User: The target is UPF0342 protein KKC1_21480, from Clostridia. How does the starting minibinder sit on it?

Target: MLPYDKAYELAKALAQSEEYKNYLQAKEKLERDDKNLKMLQEFKRRQLAIQMAELAGQEVDEEQIEQVERLYEIISLNPVINEFLTAEYRFSRMMADIQNIINEAISAWFELEDKNDYIN

Starting design: SISFALFAYTRFVRAIFAYEEYLAENPDDDDDEEDRRLLRKLRNLLRAMSDVLDELMSSGSDDDPDLRRTLYSLYREARRVLRELFRRRAA

Predicted structure:
């Protein structure tokens, strides 16, 4: 079916994109240095803790947020981690843009469910 | 530095994809209209954030105080929207 054929073509284009290749290269450089990898893992662990607290309906301590912000300052001094964050951002941007393209092309499908909200 | 905003942008994108999966798995939820409205708002905020981030990175200077102030304002609003999405799921 044509939409599924185009979806497979899109997946192939994504996997071959410079953004995806740069992400994989930056990830590999990061994983080669255990110190850099552990630093990023600690960052992700603190992010996950905040996310889990928010999902449970708990107040997130302002000190926890400040700790994440301080850790990101340390991370920004590390060029391998900075390269990874930049590459991940660019690929995430591409994924978000693709979602927006799809959503705009089929926007009427969403608007039909909102009988009284034709503008959004 | 802008590294925090790069991290935050990625987190918001991943959260949108996760929440879209939740909505696809729960199609009979009566409140899906508000969830979709909040997701549209979050996507719009992310577009604005990426515009500011791209400008900061392309200029070769992440010291522009007006752009950084705008970026932080967008981040705070995106965080607020994401918290509301999570609050609705927890209820």
């Amino acid at each position: 079916m044509l939409p599924y054929d185009k979806a497979y073509e899109l997946a192939k284009a994504l996997a071959q994109s410079e953004e995806y290749k740069n992400y994989l290269q930056a990830k590999e450089k990061l994983e080669r240095d255990d110190k850099n990898l552990k630093m990023l893992q600690e960052f992700k662990r603190r992010q996950l803790a905040i996310q889990m607290a928010e999902l449970a309906g708990q107040e997130v301590d302002e000190e926890q947020i400040e700790q994440v912000e301080r850790l990101y300052e340390i991370i920004s001094l590390n060029p391998v981690i900075n390269e990874f964050l930049t590459a991940e951002y660019r690929f995430s941007r591409m994924m978000a843009d693709i979602q927006n393209i799809i959503n705009e092309a089929i926007s009427a499908w969403f608007e039909l469910e909102d009988k009284n909200d034709y503008i959004n | 530095s802008i590294s925090f905003a790069l991290f935050a942008y990625t987190r918001f994108v991943r959260a949108i994809f996760a929440y879209e999966e939740y909505l696809a798995e729960n199609p009979d939820d009566d409140d899906d209209e508000e969830d979709r409205r909040l997701l549209r708002k979050l996507r719009n905020l992310l577009r604005a954030m990426s515009d500011v981030l791209d400008e900061l990175m392309s200029s070769g200077s992440d010291d522009d105080p007006d752009l950084r102030r705008t970026l932080y304002s967008l981040y705070r609003e995106a965080r607020r929207v994401l918290r509301e999405l999570f609050r609705r799921r927890a209820a």

Advisor: The structures and binding effects described here are computed, and none has been measured. The binder's first helix supplies most of the interface, running from Phe4 against target Val68, Glu69 and Tyr72 to Phe17 against target Met95 and Gln99. Its second helix meets target Tyr89 and Arg93, and its third reaches target Leu55. This design is the reference until a better one replaces it.

User: What do the binder mutations Glu20Arg and Phe86His do?

Advisor: Predicted binding is greatly reduced. Glu20 has no steady partner in the reference, while Phe86 rests on target Leu55. The mutant cannot be placed reliably, so contacts cannot explain the loss.

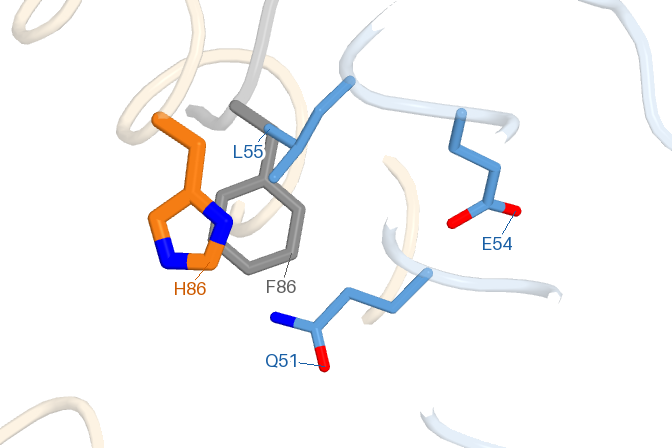
Phe86His is shown near target Gln51, Glu54 and Leu55, with the old side chain gray, the new one orange and target residues blue. Throughout, dashed lines are the polar contacts of just the one model drawn; the text counts only contacts that most of the models share.

User: What about Ser3Ala with Arg36Tyr?

Advisor: Predicted affinity rises, making this the reference. In the second helix, Tyr36 lies against target Phe110, which arginine only grazes. Ala3 loosens its contact with target Tyr72, and binder Arg83 gains one with target Glu54. Pairing aromatic rings may help, though neither mutation is tested alone.

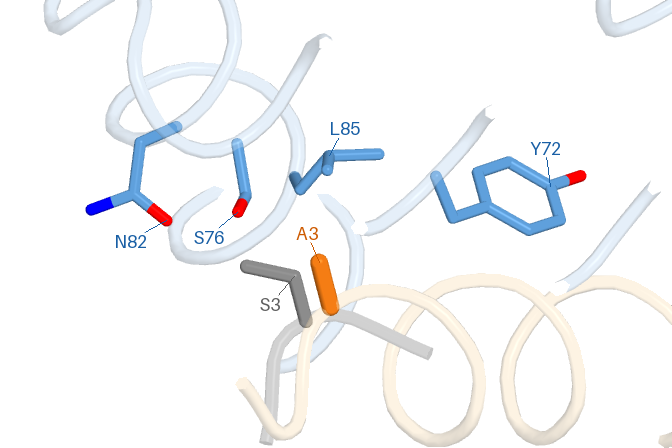
Ser3Ala is shown near target Tyr72, Ser76 and Leu85.

User: And Tyr36Phe with Ser50Asn?

Advisor: Predicted binding is essentially unchanged, so the reference stays. Phe36 still meets target Phe110, suggesting the hydroxyl is dispensable. Asn50 hydrogen-bonds to target Tyr89 in place of a backbone bond, while binder Asp54 loses its bond to that tyrosine.

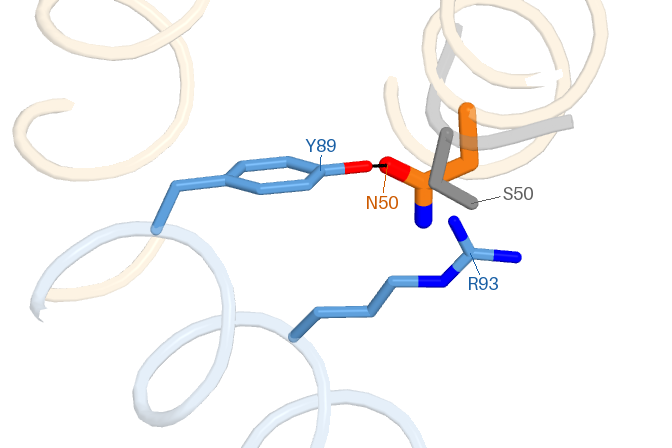
Ser50Asn appears beside target Tyr89 and Arg93.

User: How do Phe7Ile and Arg14Ser fare?

Advisor: This first-helix pair is computed to be unfavorable. Phe7 touches target Phe43, Gln47, Tyr72 and Leu85, whereas isoleucine keeps only the leucine. Ser14 gives up the salt bridge to target Glu88. Either mutation could be responsible.

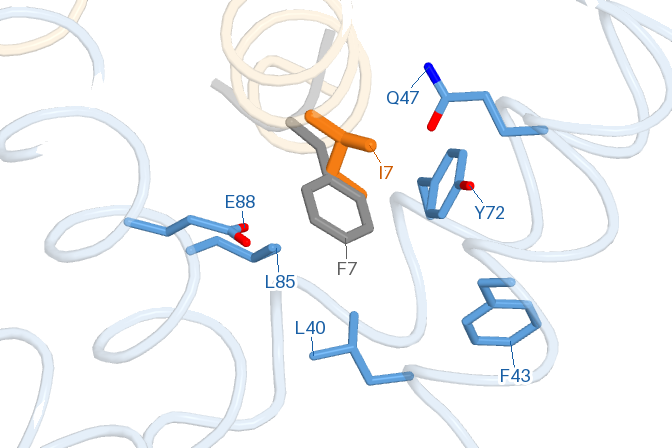
Phe7Ile is shown among target Phe43, Gln47, Tyr72 and Leu85.

User: What about Phe7Ala with Tyr72Arg, at the binder's own position 72?

Advisor: Predicted binding is improved, and both mutations join the reference. Ala7 touches just target Tyr72. In the third helix, Arg72 turns a glancing contact with target Glu69 into a salt bridge, and binder Phe4 gains target Ile65. Charge pairing and a less crowded fit may both contribute.

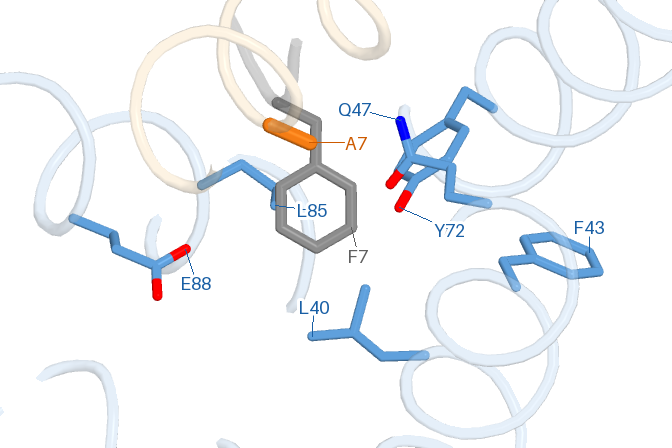
Phe7Ala is shown among target Phe43, Gln47, Tyr72 and Leu85.

User: What follows from Glu20Asn and Glu33Met?

Advisor: They are predicted to be harmless, without displacing the reference. Position 20 still skims target Gln99, and Met33 adds target Phe110 to the existing contact with target Leu112, for no apparent net benefit.

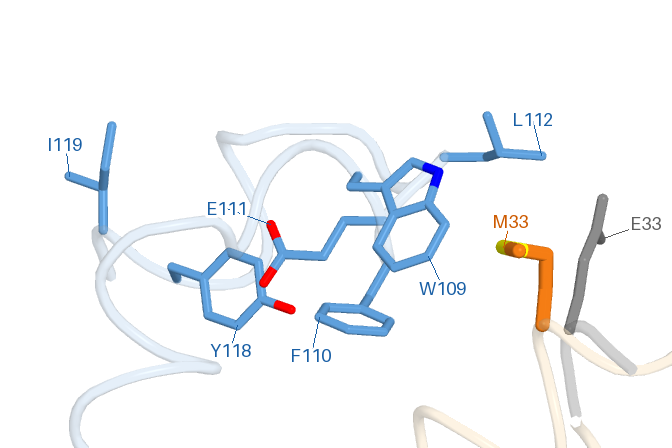
Glu33Met appears near target Phe110 and Leu112.

User: And Glu20Ser with Glu33Gln?

Advisor: Predicted affinity holds about level. Both keep the glutamates' contacts, faintly with target Gln99 and more fully with target Leu112, respectively. Neither negative charge seems necessary.

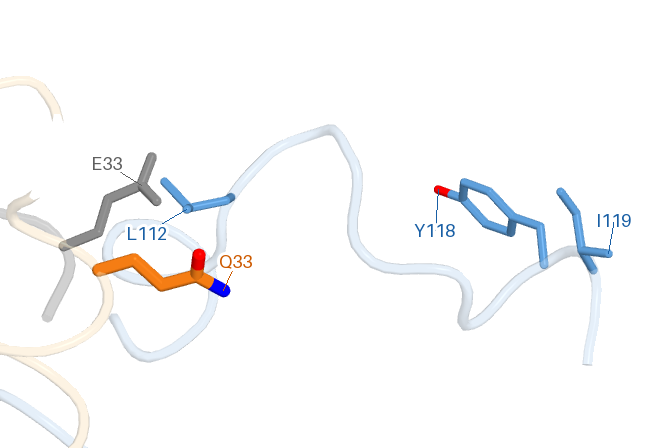
Glu33Gln appears near target Leu112, Tyr118 and Ile119.

User: What happens with Tyr9Asp and Val13Asp?

Advisor: Predicted affinity falls sharply. In the reference, Tyr9 lies across target Tyr89, Ser92 and Arg93, and Val13 meets target Ser92 and Ala96. No dependable arrangement emerges for the mutant. Burying carboxylates midway along the first helix is plausibly costly, since they must shed water.

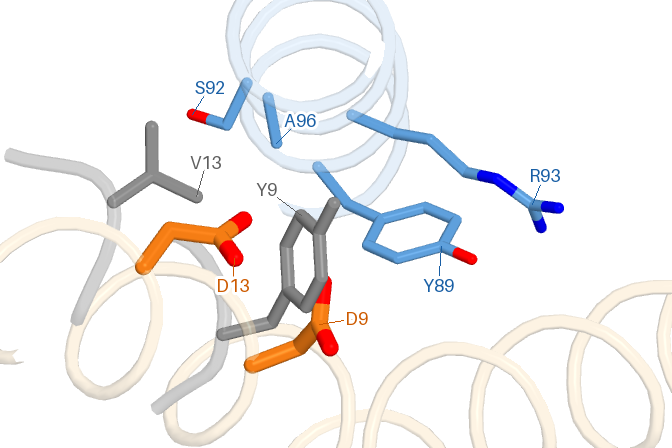
Tyr9Asp and Val13Asp are shown with target Tyr89, Ser92, Arg93 and Ala96.

User: How about Leu6Thr and Glu34Ala?

Advisor: This design is inferior by the score. Position 34 has no lasting contact either way. Thr6 still touches target Tyr89, but farther along the helix Val13 loses target Ala96 and Phe17 loses target Gln99. A shorter, polar side chain may cover the tyrosine ring less well.

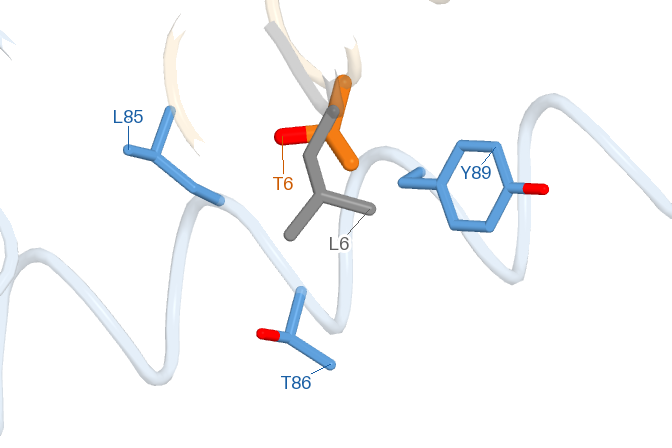
Leu6Thr is shown beside target Leu85, Thr86 and Tyr89.

User: What do Tyr9Arg and Arg11Lys do?

Advisor: They are predicted to be very harmful. Arg9 keeps target Tyr89 and Arg93 but loses target Ser92. Lys11 retains the hydrogen bond to target Gln51 and adds one to the backbone of target Gln47. Placing a positive charge against target Arg93 is a possible cause, though it is not isolated.

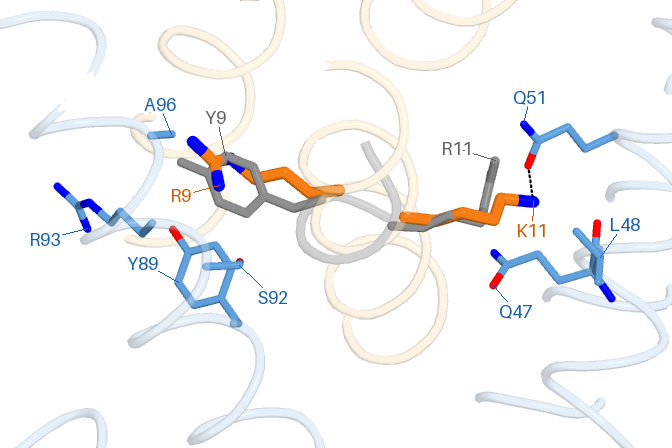
Tyr9Arg and Arg11Lys appear with target Gln47, Gln51, Tyr89 and Arg93.

User: And Thr10Ala with Arg40Gly?

Advisor: Predicted binding is about the same. Ala10 stays against target Glu88 but loses threonine's hydrogen bond to target Ser92, and Gly40 drops the contact with target Glu111. Both lost interactions appear expendable.

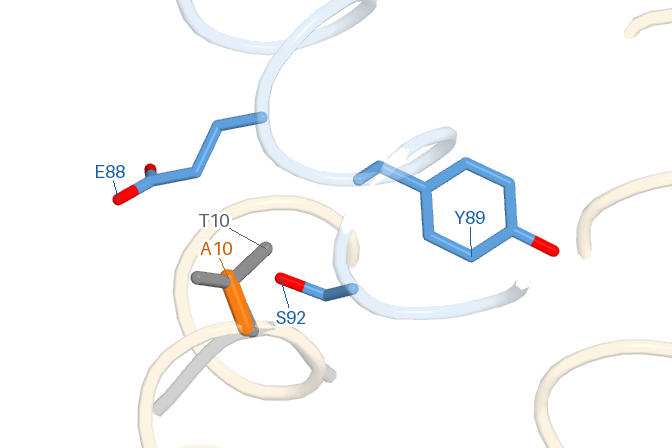
Thr10Ala is shown near target Glu88, Tyr89 and Ser92.

User: What about Val13Asp with Glu33Ile?

Advisor: The pair is computed to be strongly unfavorable. Asp13 keeps target Ser92 but loses target Ala96, and binder Phe17 parts from target Met95 and Gln99. Ile33 shifts from target Leu112 to Glu113. Since position 33 tolerates other substitutions, the aspartate is the likelier cause.

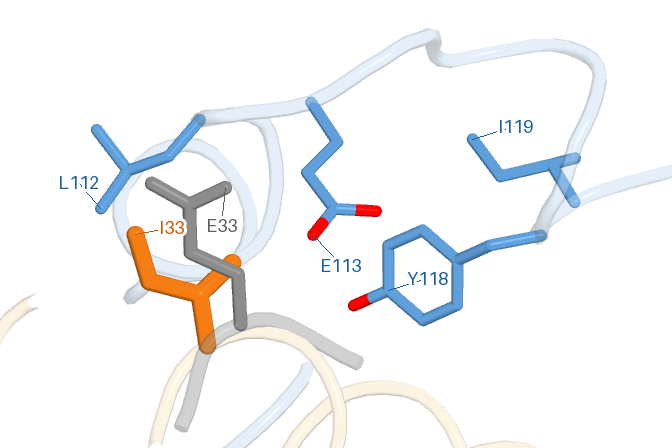
Glu33Ile appears beside target Leu112 and Glu113.

User: How do Phe4Tyr and Arg76Tyr compare with the reference?

Advisor: Predicted binding is reduced. Phe4 nestles among target Gln47, Ile65, Val68, Glu69 and Tyr72, whereas Tyr4 meets target Phe43 instead. Tyr76 trades a salt bridge with target Glu62 for a faint touch on target Ile65. The added hydroxyl at position 4 may suit that largely nonpolar site poorly, but the effects are not separated.

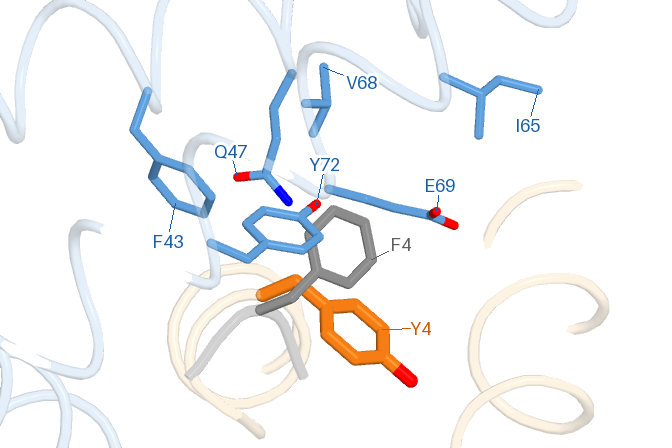
Phe4Tyr is shown among target Phe43, Ile65, Val68 and Tyr72.

User: What comes of Glu33Ala and Arg40Ala?

Advisor: They are computed to be neutral. Contacts with target Leu112 and Glu111 disappear, suggesting these second-helix side chains contribute little, although a new salt bridge from binder Arg68 to target Glu73 could compensate.

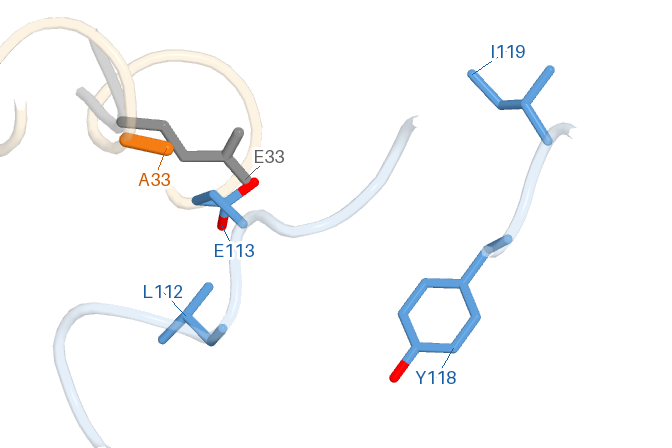
Glu33Ala appears beside target Leu112 and Glu113.

User: And Arg14Met with Arg76Gln?

Advisor: Predicted affinity hardly moves. The salt bridges to target Glu88 and Glu62 both go, while binder Leu82 gains target Leu55. Losing those bridges therefore seems insufficient to explain the earlier designs containing Arg14Ser or Arg76Tyr.

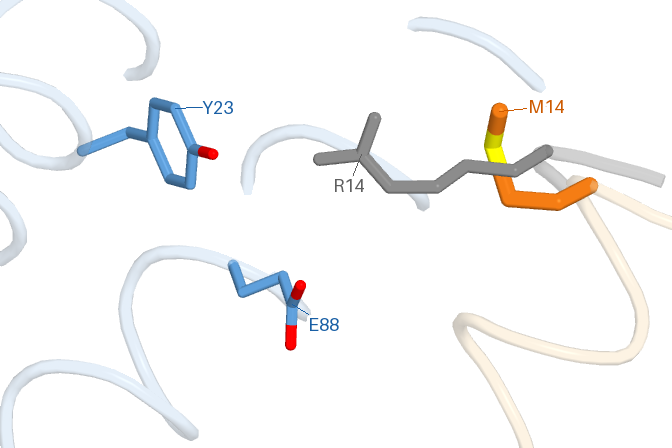
Arg14Met is shown with target Tyr23 and Glu88.

User: What about Ala7Phe and Phe86Arg?

Advisor: This design is far inferior by the score. Phe7 reaches beyond target Tyr72 to target Lys44, Gln47 and Leu85, while Arg86 loses target Leu55 and only brushes target Gln51. Hydrogen bonds from binder Thr10 to target Ser92 and binder Ser50 to target Tyr89 vanish, perhaps because the bulkier ring shifts the binder.

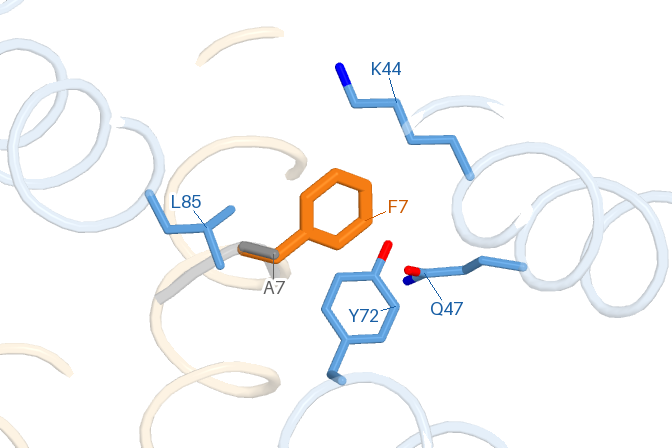
Ala7Phe is shown among target Lys44, Gln47, Tyr72 and Leu85.

User: How do Arg37Leu and Arg40Asp fare?

Advisor: Predicted binding is effectively unchanged. Position 37 has no stable partner before or after, and Asp40 lets go of target Glu111, again suggesting that contact matters little.

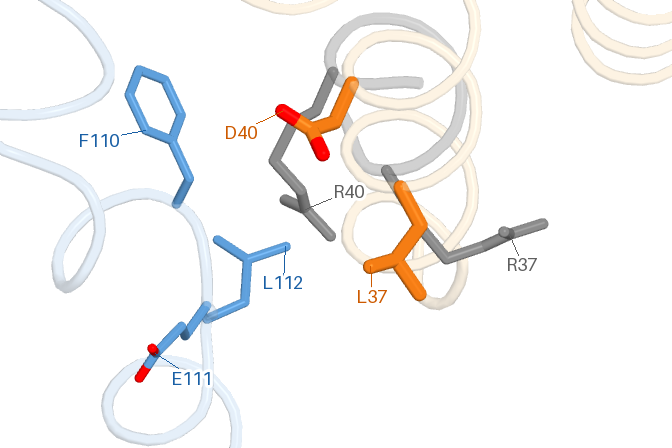
Arg40Asp and Arg37Leu appear with target Phe110, Glu111 and Leu112.

User: And Leu6Thr with Glu20Ala?

Advisor: Predicted affinity falls steeply. Thr6 remains on target Tyr89, and Ala20 loses a marginal contact with target Gln99. Both designs containing Leu6Thr suffer, which casts suspicion on threonine, but the contacts do not explain the size of this drop.

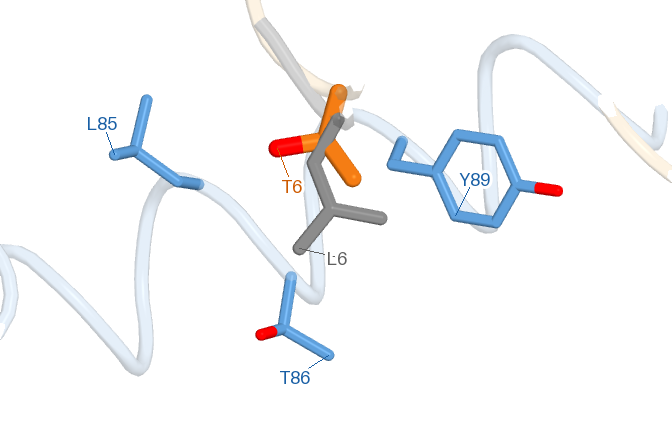
Leu6Thr appears near target Leu85, Thr86 and Tyr89.

User: What do Arg40Ala and Phe86Arg do together?

Advisor: They are predicted to be harmless, and the reference stays. Ala40 loses target Glu111, while Arg86 keeps phenylalanine's partners, lying along target Leu55 and hydrogen-bonding to target Gln51. The earlier loss with Ala7Phe and Phe86Arg thus probably reflects Phe7 or the combination.

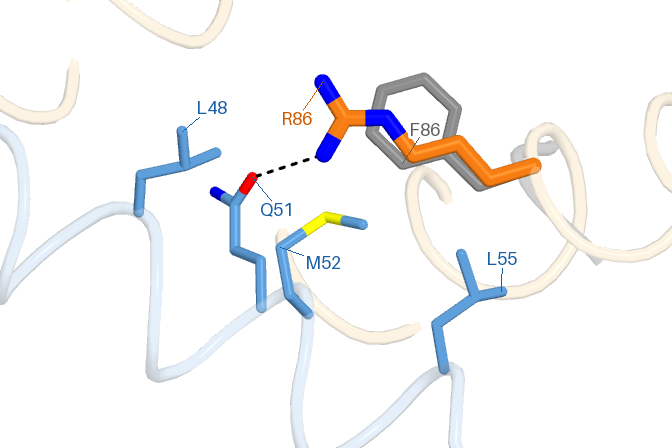
Phe86Arg is shown near target Gln51 and Leu55.

User: Which design is best overall?

Advisor: The one carrying Ser3Ala, Phe7Ala, Arg36Tyr and Tyr72Arg. Its predicted binding is greatly improved over the start, and its interface is modelled with confidence.

Final design: SIAFALAAYTRFVRAIFAYEEYLAENPDDDDDEEDYRLLRKLRNLLRAMSDVLDELMSSGSDDDPDLRRTLRSLYREARRVLRELFRRRAA

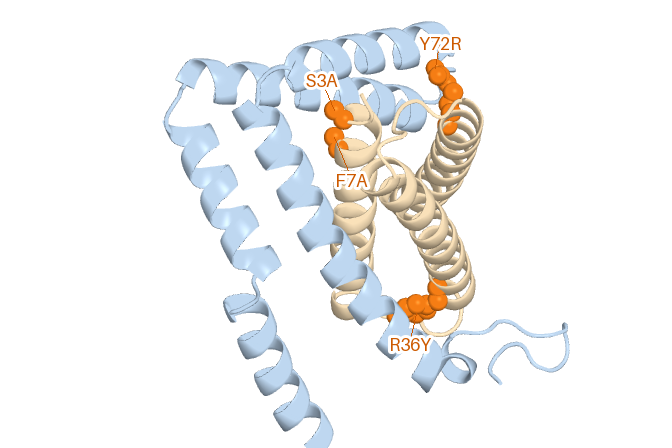
The whole complex is shown with the target pale blue, the binder pale orange and side chains that differ from the start as orange spheres.

User: What does this target want from a binder?

Advisor: The predictions favor a first helix with a largely nonpolar face: phenylalanine at 4 beside target Val68 and Tyr72, leucine at 6 and tyrosine at 9 on target Tyr89, and valine at 13 against target Ser92 and Ala96. They also favor small side chains at 3 and 7, an aromatic ring at 36 for target Phe110, and arginine at 72 for target Glu69, although these gains come in pairs. Binder positions 10, 33, 37 and 40 appear tolerant, and 14, 76 and 86 accept some replacements.

Judging from paired mutations, the predictions argue against charge at 9 or 13, threonine at 6, tyrosine at 4 and renewed bulk at 7. A good fit along the first helix appears to matter more than extra contacts at the edges.